Target, small ribosomal subunit protein bS18: MAAKPFFRRRKTDPFEGENAPKIDYKDTRLLQRYISERGKIVPSRITAVGAKNQRALAKAIKRARFLALLPYAVK

Starting nanobody, numbered sequentially along its chain: QVQLQESGGGLVQAGGSLRLSCAASAASLRNYNMGWYRQAPGKERAAAAAAFPDGARYAADSVKGRFTISRDNAKNTVYLQMNSLKPEDTAVYYCAAEHVRAPGLIYWGQGTQVTVSS

Predicted complex (target, then binder):
Amino acid sequence: MAAKPFFRRRKTDPFEGENAPKIDYKDTRLLQRYISERGKIVPSRITAVGAKNQRALAKAIKRARFLALLPYAVK
Amino acid sequence: QVQLQESGGGLVQAGGSLRLSCAASAASLRNYNMGWYRQAPGKERAAAAAAFPDGARYAADSVKGRFTISRDNAKNTVYLQMNSLKPEDTAVYYCAAEHVRAPGLIYWGQGTQVTVSS
């Protein structure tokens, strides 16, 4: 059934809140944290990124790739 | 599918200006990421400027404030206004197009030479 709530820490969306970083296609260090070794965008169930921010993240990554600031695939 | 034709390159004195044009055919640019890349001798091709369909624009730090990209969807053309040119801007400039729904499939123009003399 349900797990005990106080032993489980909920992750919050890293792009929400007062001091959250801005999703910026030019900020490749930030974007790379959300790209796997194989070049896939890390699923939101792992990162806790909300649906709206996940779409913005995907858009930013695609733009960075067009600009050759990020590779399309690692392997 | 989309075919790109660059024009407007040439020889210009340092401090001068030049305007590049990239005319597209066979497809509307309305849903394309559009960019200008440049390649100097002995260097890798690098993005100088880009215009995205939602109106966002990119300029590399080396050209920010000097180069302005614009698009005219009615004329199916992208422009690069280059001001305050430096010898370091000497390169072959390529127009690039990528449909937003086909990431990684980039169409290139033939390139146009820009030479900035001191």

All structures and binding effects described here were computed, and none was measured in a laboratory.

## Variant 1

The first variant had tryptophan in place of the binder's Phe52, leucine in place of Ala96, glycine in place of Ala102 and alanine in place of Gly104. Predicted affinity was higher, and it became the incumbent, the design on which further substitutions were made.

Trp52 kept the contacts with target Tyr25, Arg63, Phe66 and Leu67, and Leu96 stayed against target Phe66. The Gly102 backbone gained a hydrogen bond to target Lys62, and Ala104 rested on target Tyr72, which glycine had only grazed. Elsewhere, binder Tyr37 gained a hydrogen bond to the target's Ala68 backbone, while binder Ala50 and Glu98 settled against target Phe66 and Lys62, respectively. A closer overall fit may explain the gain, but no substitution was tested alone.

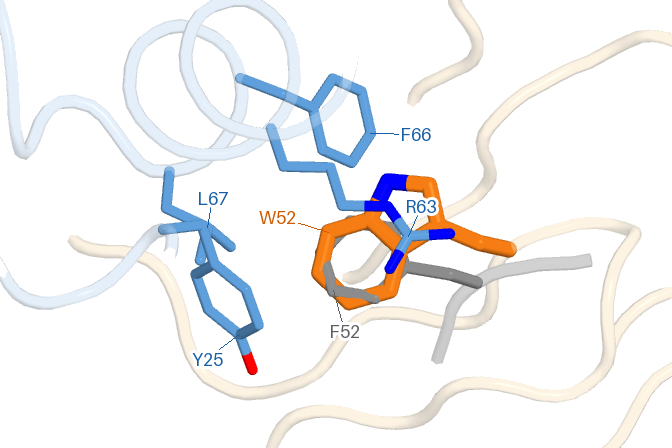
Tryptophan (orange) in place of Phe52 (gray), with target Tyr25, Arg63, Phe66 and Leu67 (blue). Throughout, dashed lines are the polar contacts of just the one model drawn; only those that persist from model to model count as bonds in the text.

## Variant 2

Tryptophan in place of binder Tyr58, asparagine in place of Leu96, methionine in place of Glu98 and glycine in place of Val100 were predicted to impair binding severely. No reliable complex emerged. Tyr58 had lain against target Tyr25, Lys26 and Leu67, and Glu98 had formed a salt bridge with target Lys62 and a hydrogen bond with target Tyr72. Methionine's poor match for those polar roles may have contributed.

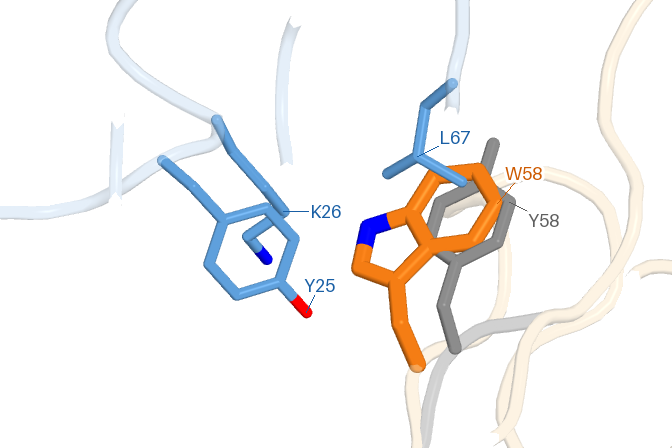
Tryptophan in place of Tyr58, with target Tyr25, Lys26 and Leu67.

## Variant 3

With phenylalanine in place of both Asn33 and Ala56, alanine in place of Val100 and tyrosine in place of Gly102, the nanobody was predicted to bind far more weakly. Its placement was uncertain. The new rings may have crowded sites where smaller residues had met target Phe66, Arg63 and Lys62.

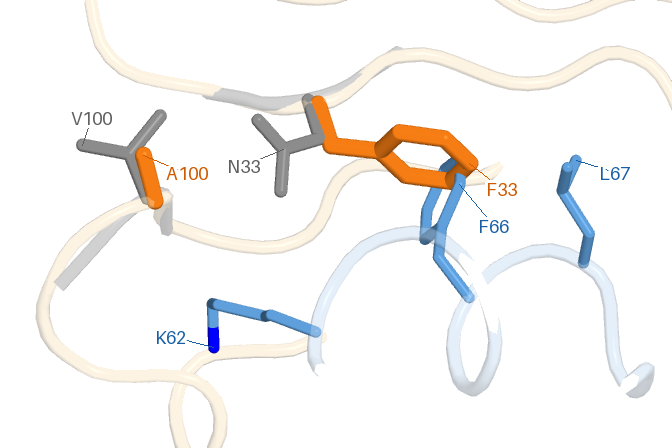
Phenylalanine in place of Asn33 and alanine in place of Val100, overlaid on the incumbent's pose, with target Lys62, Phe66 and Leu67.

## Variant 4

The binder received tyrosine in place of Trp52, His99 and Gly102, and aspartate in place of Ile106. Predicted affinity was much lower, with no dependable binding geometry. His99 and Gly102 had hydrogen-bonded to target Lys62 through their backbones, and Ile106 had touched target Phe66. A reshaped CDR3 loop or a charge beside that ring could have been responsible.

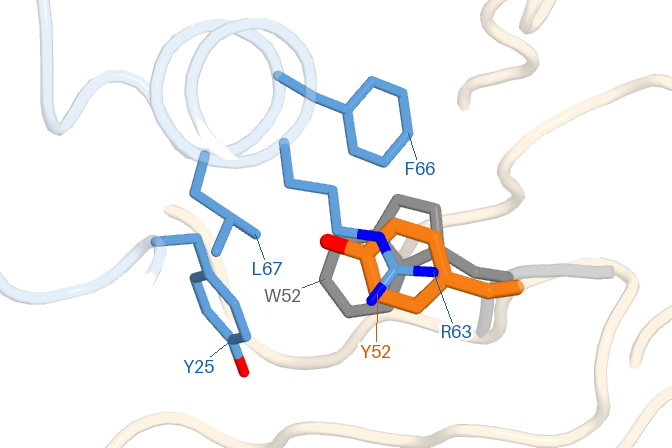
Tyrosine in place of Trp52, overlaid on the incumbent's pose, with target Tyr25, Arg63, Phe66 and Leu67.

## Variant 5

Phenylalanine in place of binder Tyr32 and Trp52, alanine in place of Leu96 and asparagine in place of Ala104 left predicted affinity about the same, so the incumbent stayed. Position 32 still made no lasting contact. Phe52 lost target Phe66 but kept tryptophan's other partners, while Ala96 still reached Phe66. Asn104 traded contact with target Tyr72 for a hydrogen bond to target Lys62. New backbone bonds from binder Arg57 and Pro103 may have helped offset contacts lost at binder Tyr37, Ala50 and His99.

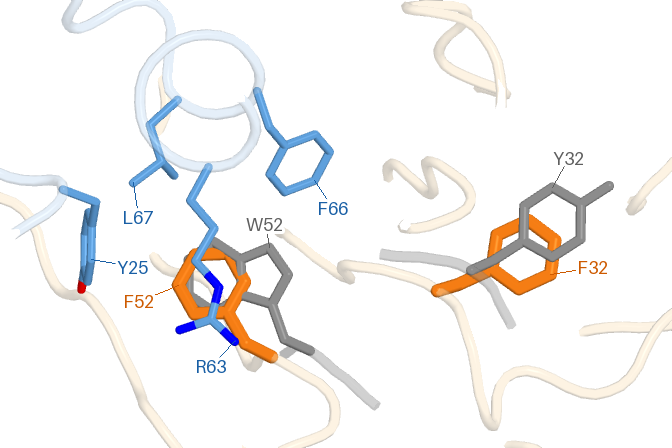
Phenylalanine in place of Trp52 and Tyr32, with target Tyr25, Arg63, Phe66 and Leu67.

## Variant 6

This variant carried glycine in place of binder Ala56, phenylalanine in place of Tyr58, serine in place of Leu96 and threonine in place of Val100. Predicted binding was essentially unchanged, and it was not adopted. Phe58 lost target Lys26 but held Tyr25 and Leu67, and Ser96 still met target Phe66. Neither the hydroxyl at 58 nor a large side chain at 96 appeared essential.

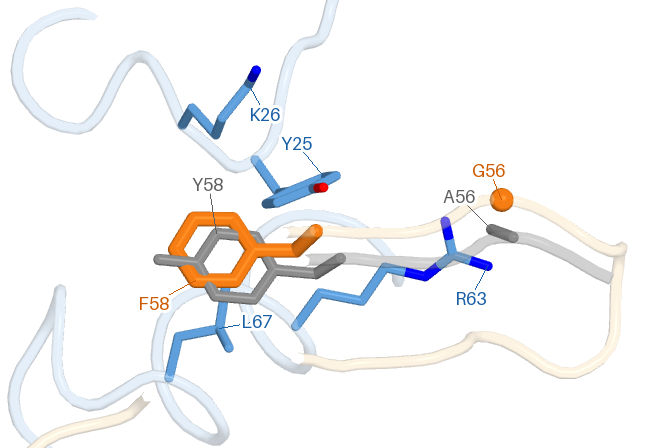
Phenylalanine in place of Tyr58 and glycine in place of Ala56, with target Tyr25, Lys26, Arg63 and Leu67.

## Variant 7

Valine in place of binder Ala50 and Leu96, aspartate in place of Glu98 and glutamate in place of Arg101 gave much lower predicted affinity. Both valines contacted target Phe66, Val50 also reached target Leu67, and position 101 remained without a stable partner. The shorter Asp98 kept the salt bridge to target Lys62 but lost its packing there and the hydrogen bond to target Tyr72. These modest changes did not fully explain the drop.

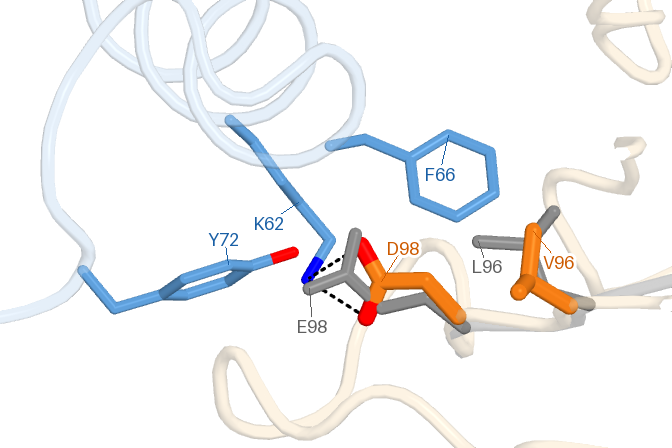
Aspartate in place of Glu98 and valine in place of Leu96, with target Lys62, Phe66 and Tyr72.

## Variant 8

A binder with aspartate in place of Met34, proline in place of Tyr58, asparagine in place of Glu98 and leucine in place of Pro103 was predicted to bind far more weakly. It could not be positioned reliably. It lacked both the ring that Tyr58 had offered target Tyr25 and the charge that had paired with target Lys62. Aspartate at the normally buried position 34 may also have disturbed the fold.

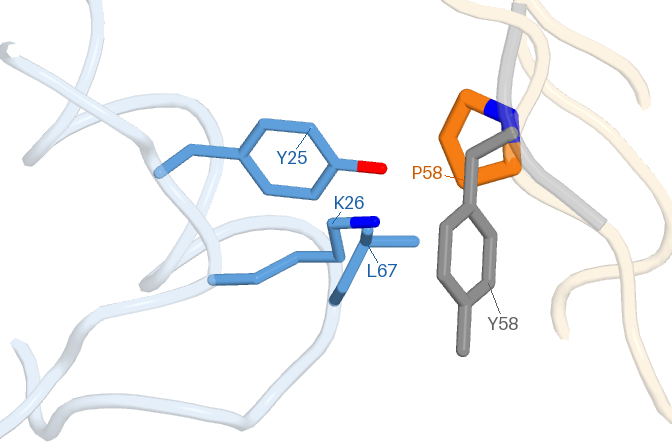
Proline in place of Tyr58, with target Tyr25, Lys26 and Leu67.

## Variant 9

Next came threonine in place of binder Met34, glycine in place of Ala56, methionine in place of Tyr58 and glutamate in place of Pro103. Together they were predicted to impair binding greatly. Met58 retained target Leu67 but lost Tyr25 and Lys26, whereas the other substituted positions had made only marginal contact. Binder Tyr37, Ala47 and Ile106 also lost contacts. Set beside variant 6, this suggested that a benzene ring at 58 was valuable.

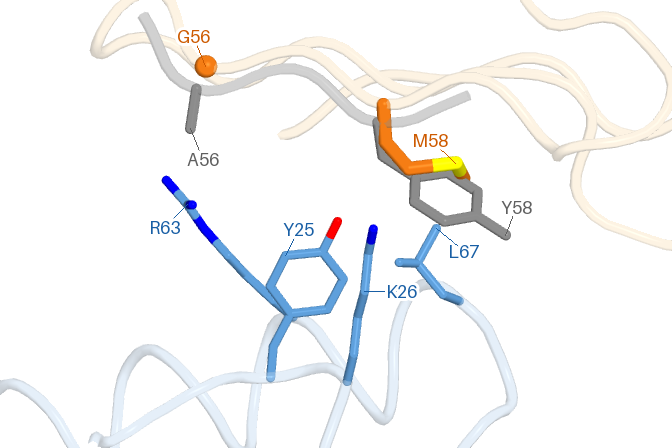
Methionine in place of Tyr58 and glycine in place of Ala56, with target Tyr25, Lys26, Arg63 and Leu67.

## Variant 10

With methionine in place of binder Gly35 and isoleucine in place of Trp52, predicted affinity was far lower. The complex was poorly defined. Isoleucine probably could not span the target surface from Tyr25 to Leu67 as tryptophan had, and methionine may not have fitted where glycine had brushed target Phe66.

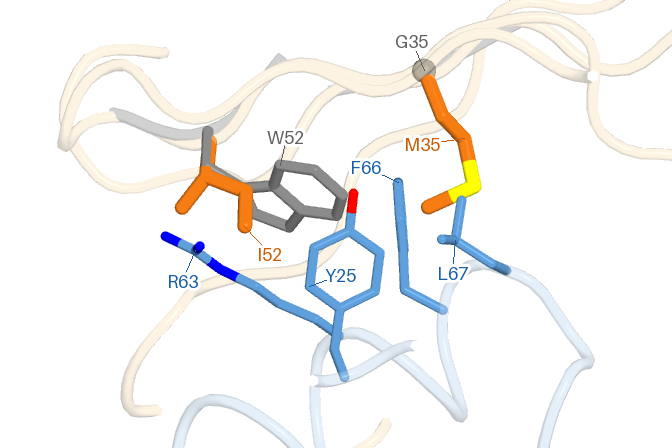
Isoleucine in place of Trp52 and methionine in place of Gly35, overlaid on the incumbent's pose, with target Tyr25, Arg63, Phe66 and Leu67.

## Variant 11

Methionine in place of binder Asn33 and phenylalanine in place of Ala97 were predicted to impair binding sharply. No trustworthy arrangement was found. Asn33 had rested on target Phe66 and Ala97 had just reached it, so added bulk near that ring was a plausible cause.

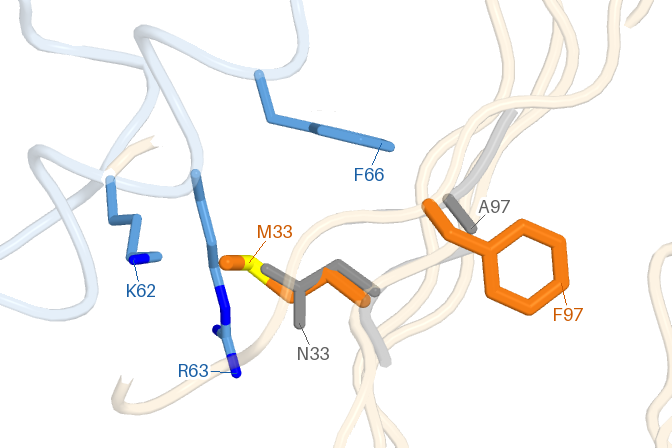
Methionine in place of Asn33 and phenylalanine in place of Ala97, with target Lys62, Arg63 and Phe66.

## Variant 12

The binder took phenylalanine in place of Ala50, aspartate in place of Trp52, valine in place of Glu98 and tyrosine in place of Gly102. It was predicted to bind much more weakly, and its orientation was unresolved. Losing tryptophan's broad surface, losing the salt bridge to target Lys62 and crowding target Phe66 from position 50 could each have contributed.

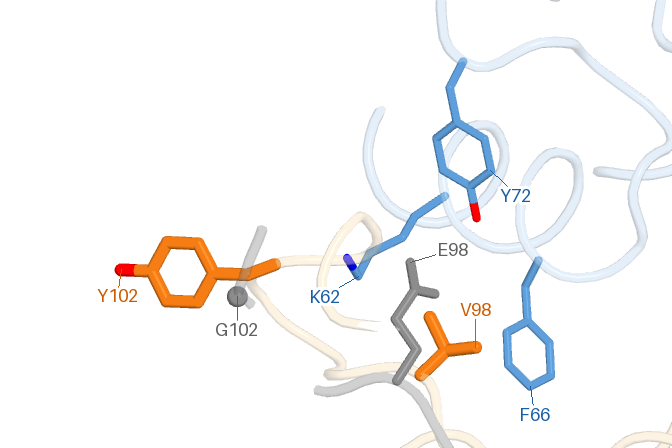
Valine in place of Glu98 and tyrosine in place of Gly102, overlaid on the incumbent's pose, with target Lys62, Phe66 and Tyr72.

## Variant 13

Lysine in place of binder Gly35 and isoleucine in place of Pro103 yielded far lower predicted affinity and no convincing complex. The original residues had only skimmed target Phe66 and Lys62, respectively, so lost contacts explained little. A long, charged side chain may have been hard to accommodate beside that phenylalanine.

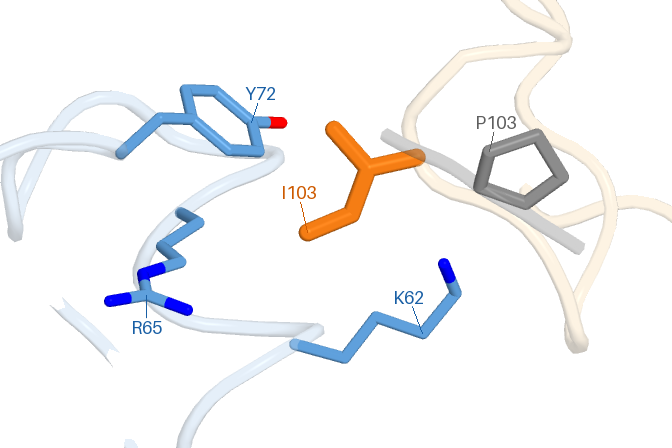
Isoleucine in place of Pro103, overlaid on the incumbent's pose, with target Lys62, Arg65 and Tyr72.

## Variant 14

This variant combined asparagine in place of binder Gly35, tryptophan in place of Tyr58 and aspartate in place of both Arg101 and Gly102. Predicted affinity was much lower, with no clear binding mode. Although target Lys62 is positive, acids nearby did not rescue the design. Glycine's flexibility may have supported the backbone bond to that lysine, and tryptophan may have fitted poorly against target Tyr25 and Leu67.

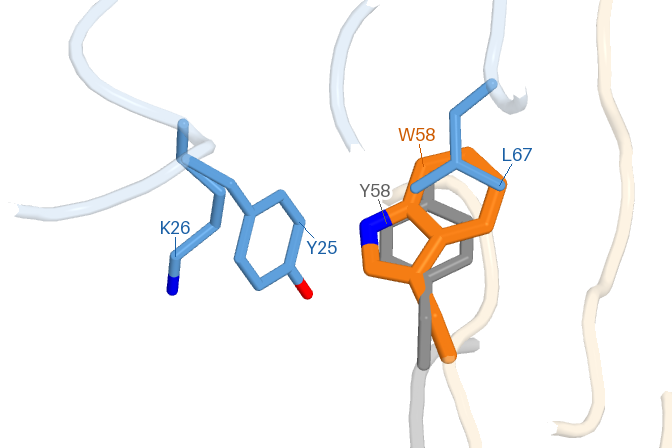
Tryptophan in place of Tyr58, with target Tyr25, Lys26 and Leu67.

## Variant 15

Valine in place of binder Met34, isoleucine in place of Asp54, tryptophan in place of Tyr58 and proline in place of Ala104 were predicted to impair binding heavily. New contacts could not be assigned. Isoleucine could not replace the salt bridges from Asp54 to target Lys59 and Arg63, and proline may have distorted the loop beside target Tyr72.

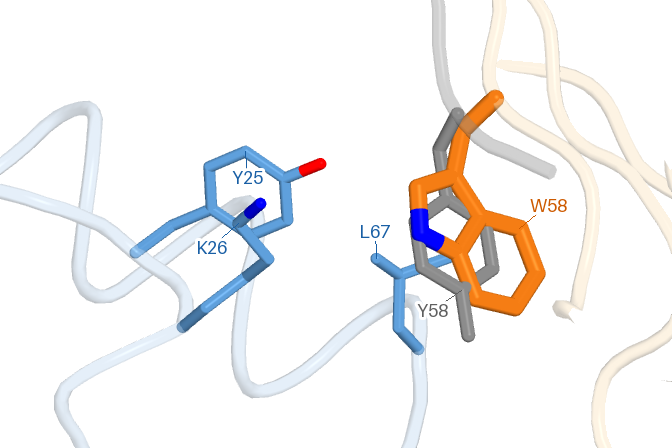
Tryptophan in place of Tyr58, shown beside target Tyr25, Lys26 and Leu67.

## Variant 16

With aspartate in place of Asn33 and glycine in place of Ala56, the nanobody was predicted to bind more tightly and became the incumbent. Asp33 stayed against target Phe66, and Gly56 gave up a faint contact with target Arg63. Binder Trp52 gained a hydrogen bond to target Tyr25, although binder Asp54 lost its bridge to target Lys59 and binder Ile106 left target Phe66.

Aspartate may have suited the basic surroundings without adding bulk, and glycine may have let CDR2 adjust. Neither was isolated, and Gly56 had appeared in variants 6 and 9 without a net gain.

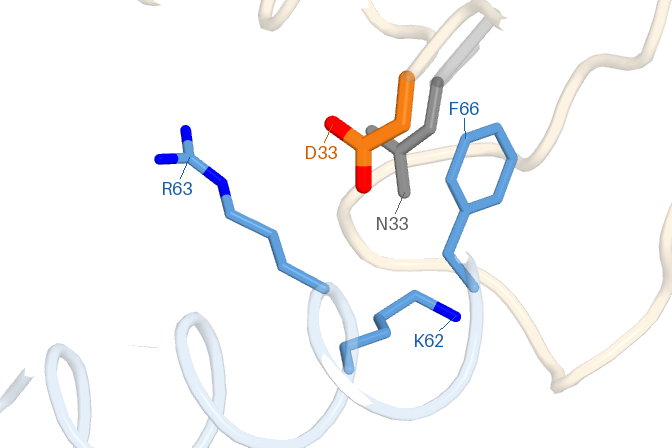
Aspartate in place of Asn33, with target Lys62, Arg63 and Phe66.

## Variant 17

The new incumbent received valine in place of Ala50 and arginine in place of Gly102. Predicted affinity was far lower, and the interface could not be modelled with confidence. Arginine may have repelled target Lys62, the partner of the Gly102 backbone. Valine, also present in variant 7, may have been too large beside target Phe66.

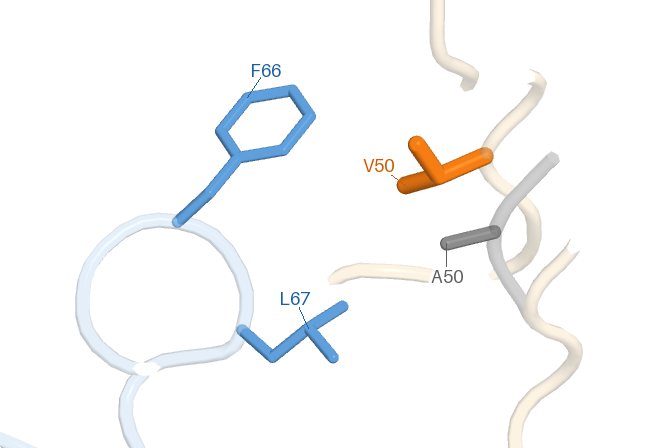
Valine in place of Ala50, with target Phe66 and Leu67.

## Variant 18

Serine in place of binder Gly35 and glycine in place of Arg101 produced a variant predicted to bind much more weakly. Ser35 pressed more closely on target Phe66, and Gly101 lost a glancing contact with target Lys62. The hydrogen bonds from binder Trp52 to target Tyr25 and binder Gly102 to target Lys62 disappeared, as did contact between binder Tyr58 and target Lys26. These losses apparently outweighed a restored salt bridge to target Lys59.

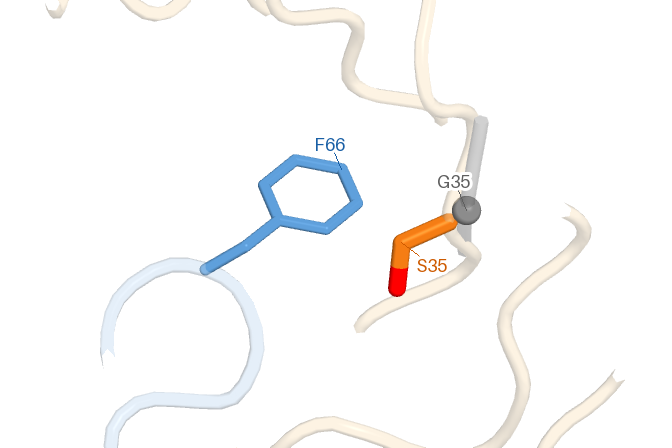
Serine in place of Gly35, with target Phe66.

## Variant 19

Tyrosine in place of binder Trp52 and leucine in place of Ala97 were predicted to impair binding strongly, leaving the geometry uncertain. Tyrosine may not have reproduced tryptophan's packing and hydrogen bond at target Tyr25. However, a smaller ring had been tolerated in variant 5, so the hydroxyl or the bulk at 97 were also plausible causes.

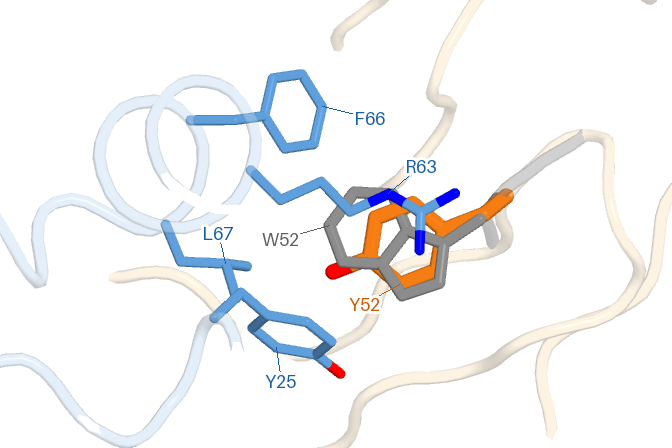
Tyrosine in place of Trp52, overlaid on the incumbent's pose, with target Tyr25, Arg63, Phe66 and Leu67.

## Final design and target preferences

Variant 16 was the best overall, carrying Trp52, Leu96, Gly102 and Ala104 from variant 1 together with Asp33 and Gly56. Its predicted affinity was far higher than that of the starting nanobody, though its interface was modelled with only moderate confidence.

Final sequence: QVQLQESGGGLVQAGGSLRLSCAASAASLRNYDMGWYRQAPGKERAAAAAAWPDGGRYAADSVKGRFTISRDNAKNTVYLQMNSLKPEDTAVYYCLAEHVRGPALIYWGQGTQVTVSS

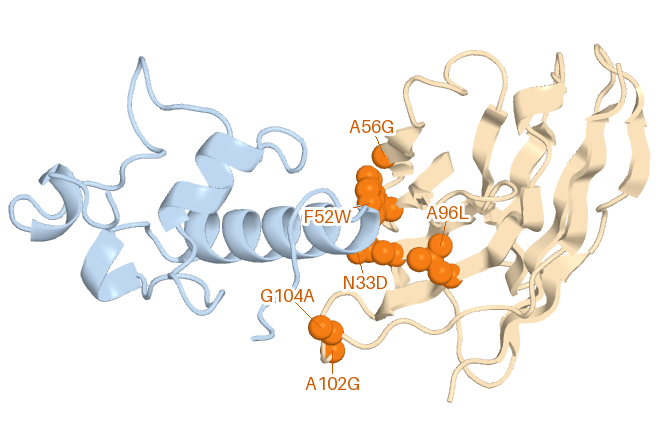
The final complex, with the target in pale blue, the binder in pale orange and side chains that differ from the start as orange spheres.

The predictions favored a binder that enclosed target Phe66 and Leu67 without crowding them. Binder Asp33, Ala50, Trp52, Leu96 and Glu98 surrounded the phenylalanine, Ala47 met the leucine, and Tyr37 hydrogen-bonded to the adjoining target backbone. Aromatic residues were preferred against target Tyr25 and Leu67: tryptophan or phenylalanine at binder position 52, and tyrosine or phenylalanine at 58. Target Arg63 and Lys62 were matched by the acidic binder residues Asp54 and Glu98, with the Gly102 backbone also holding the lysine. Binder position 96 accepted leucine, alanine or serine, and 104 accepted alanine against target Tyr72 or asparagine bonded to target Lys62.

The predictions disfavored variants with larger side chains at binder positions 33, 35, 50, 97 or 102, a nonaromatic residue at 52 or 58, tyrosine at 52, tryptophan at 58, or replacements for Met34, Asp54, Glu98 or Arg101. Because every variant combined substitutions, these preferences remained inferences about individual positions.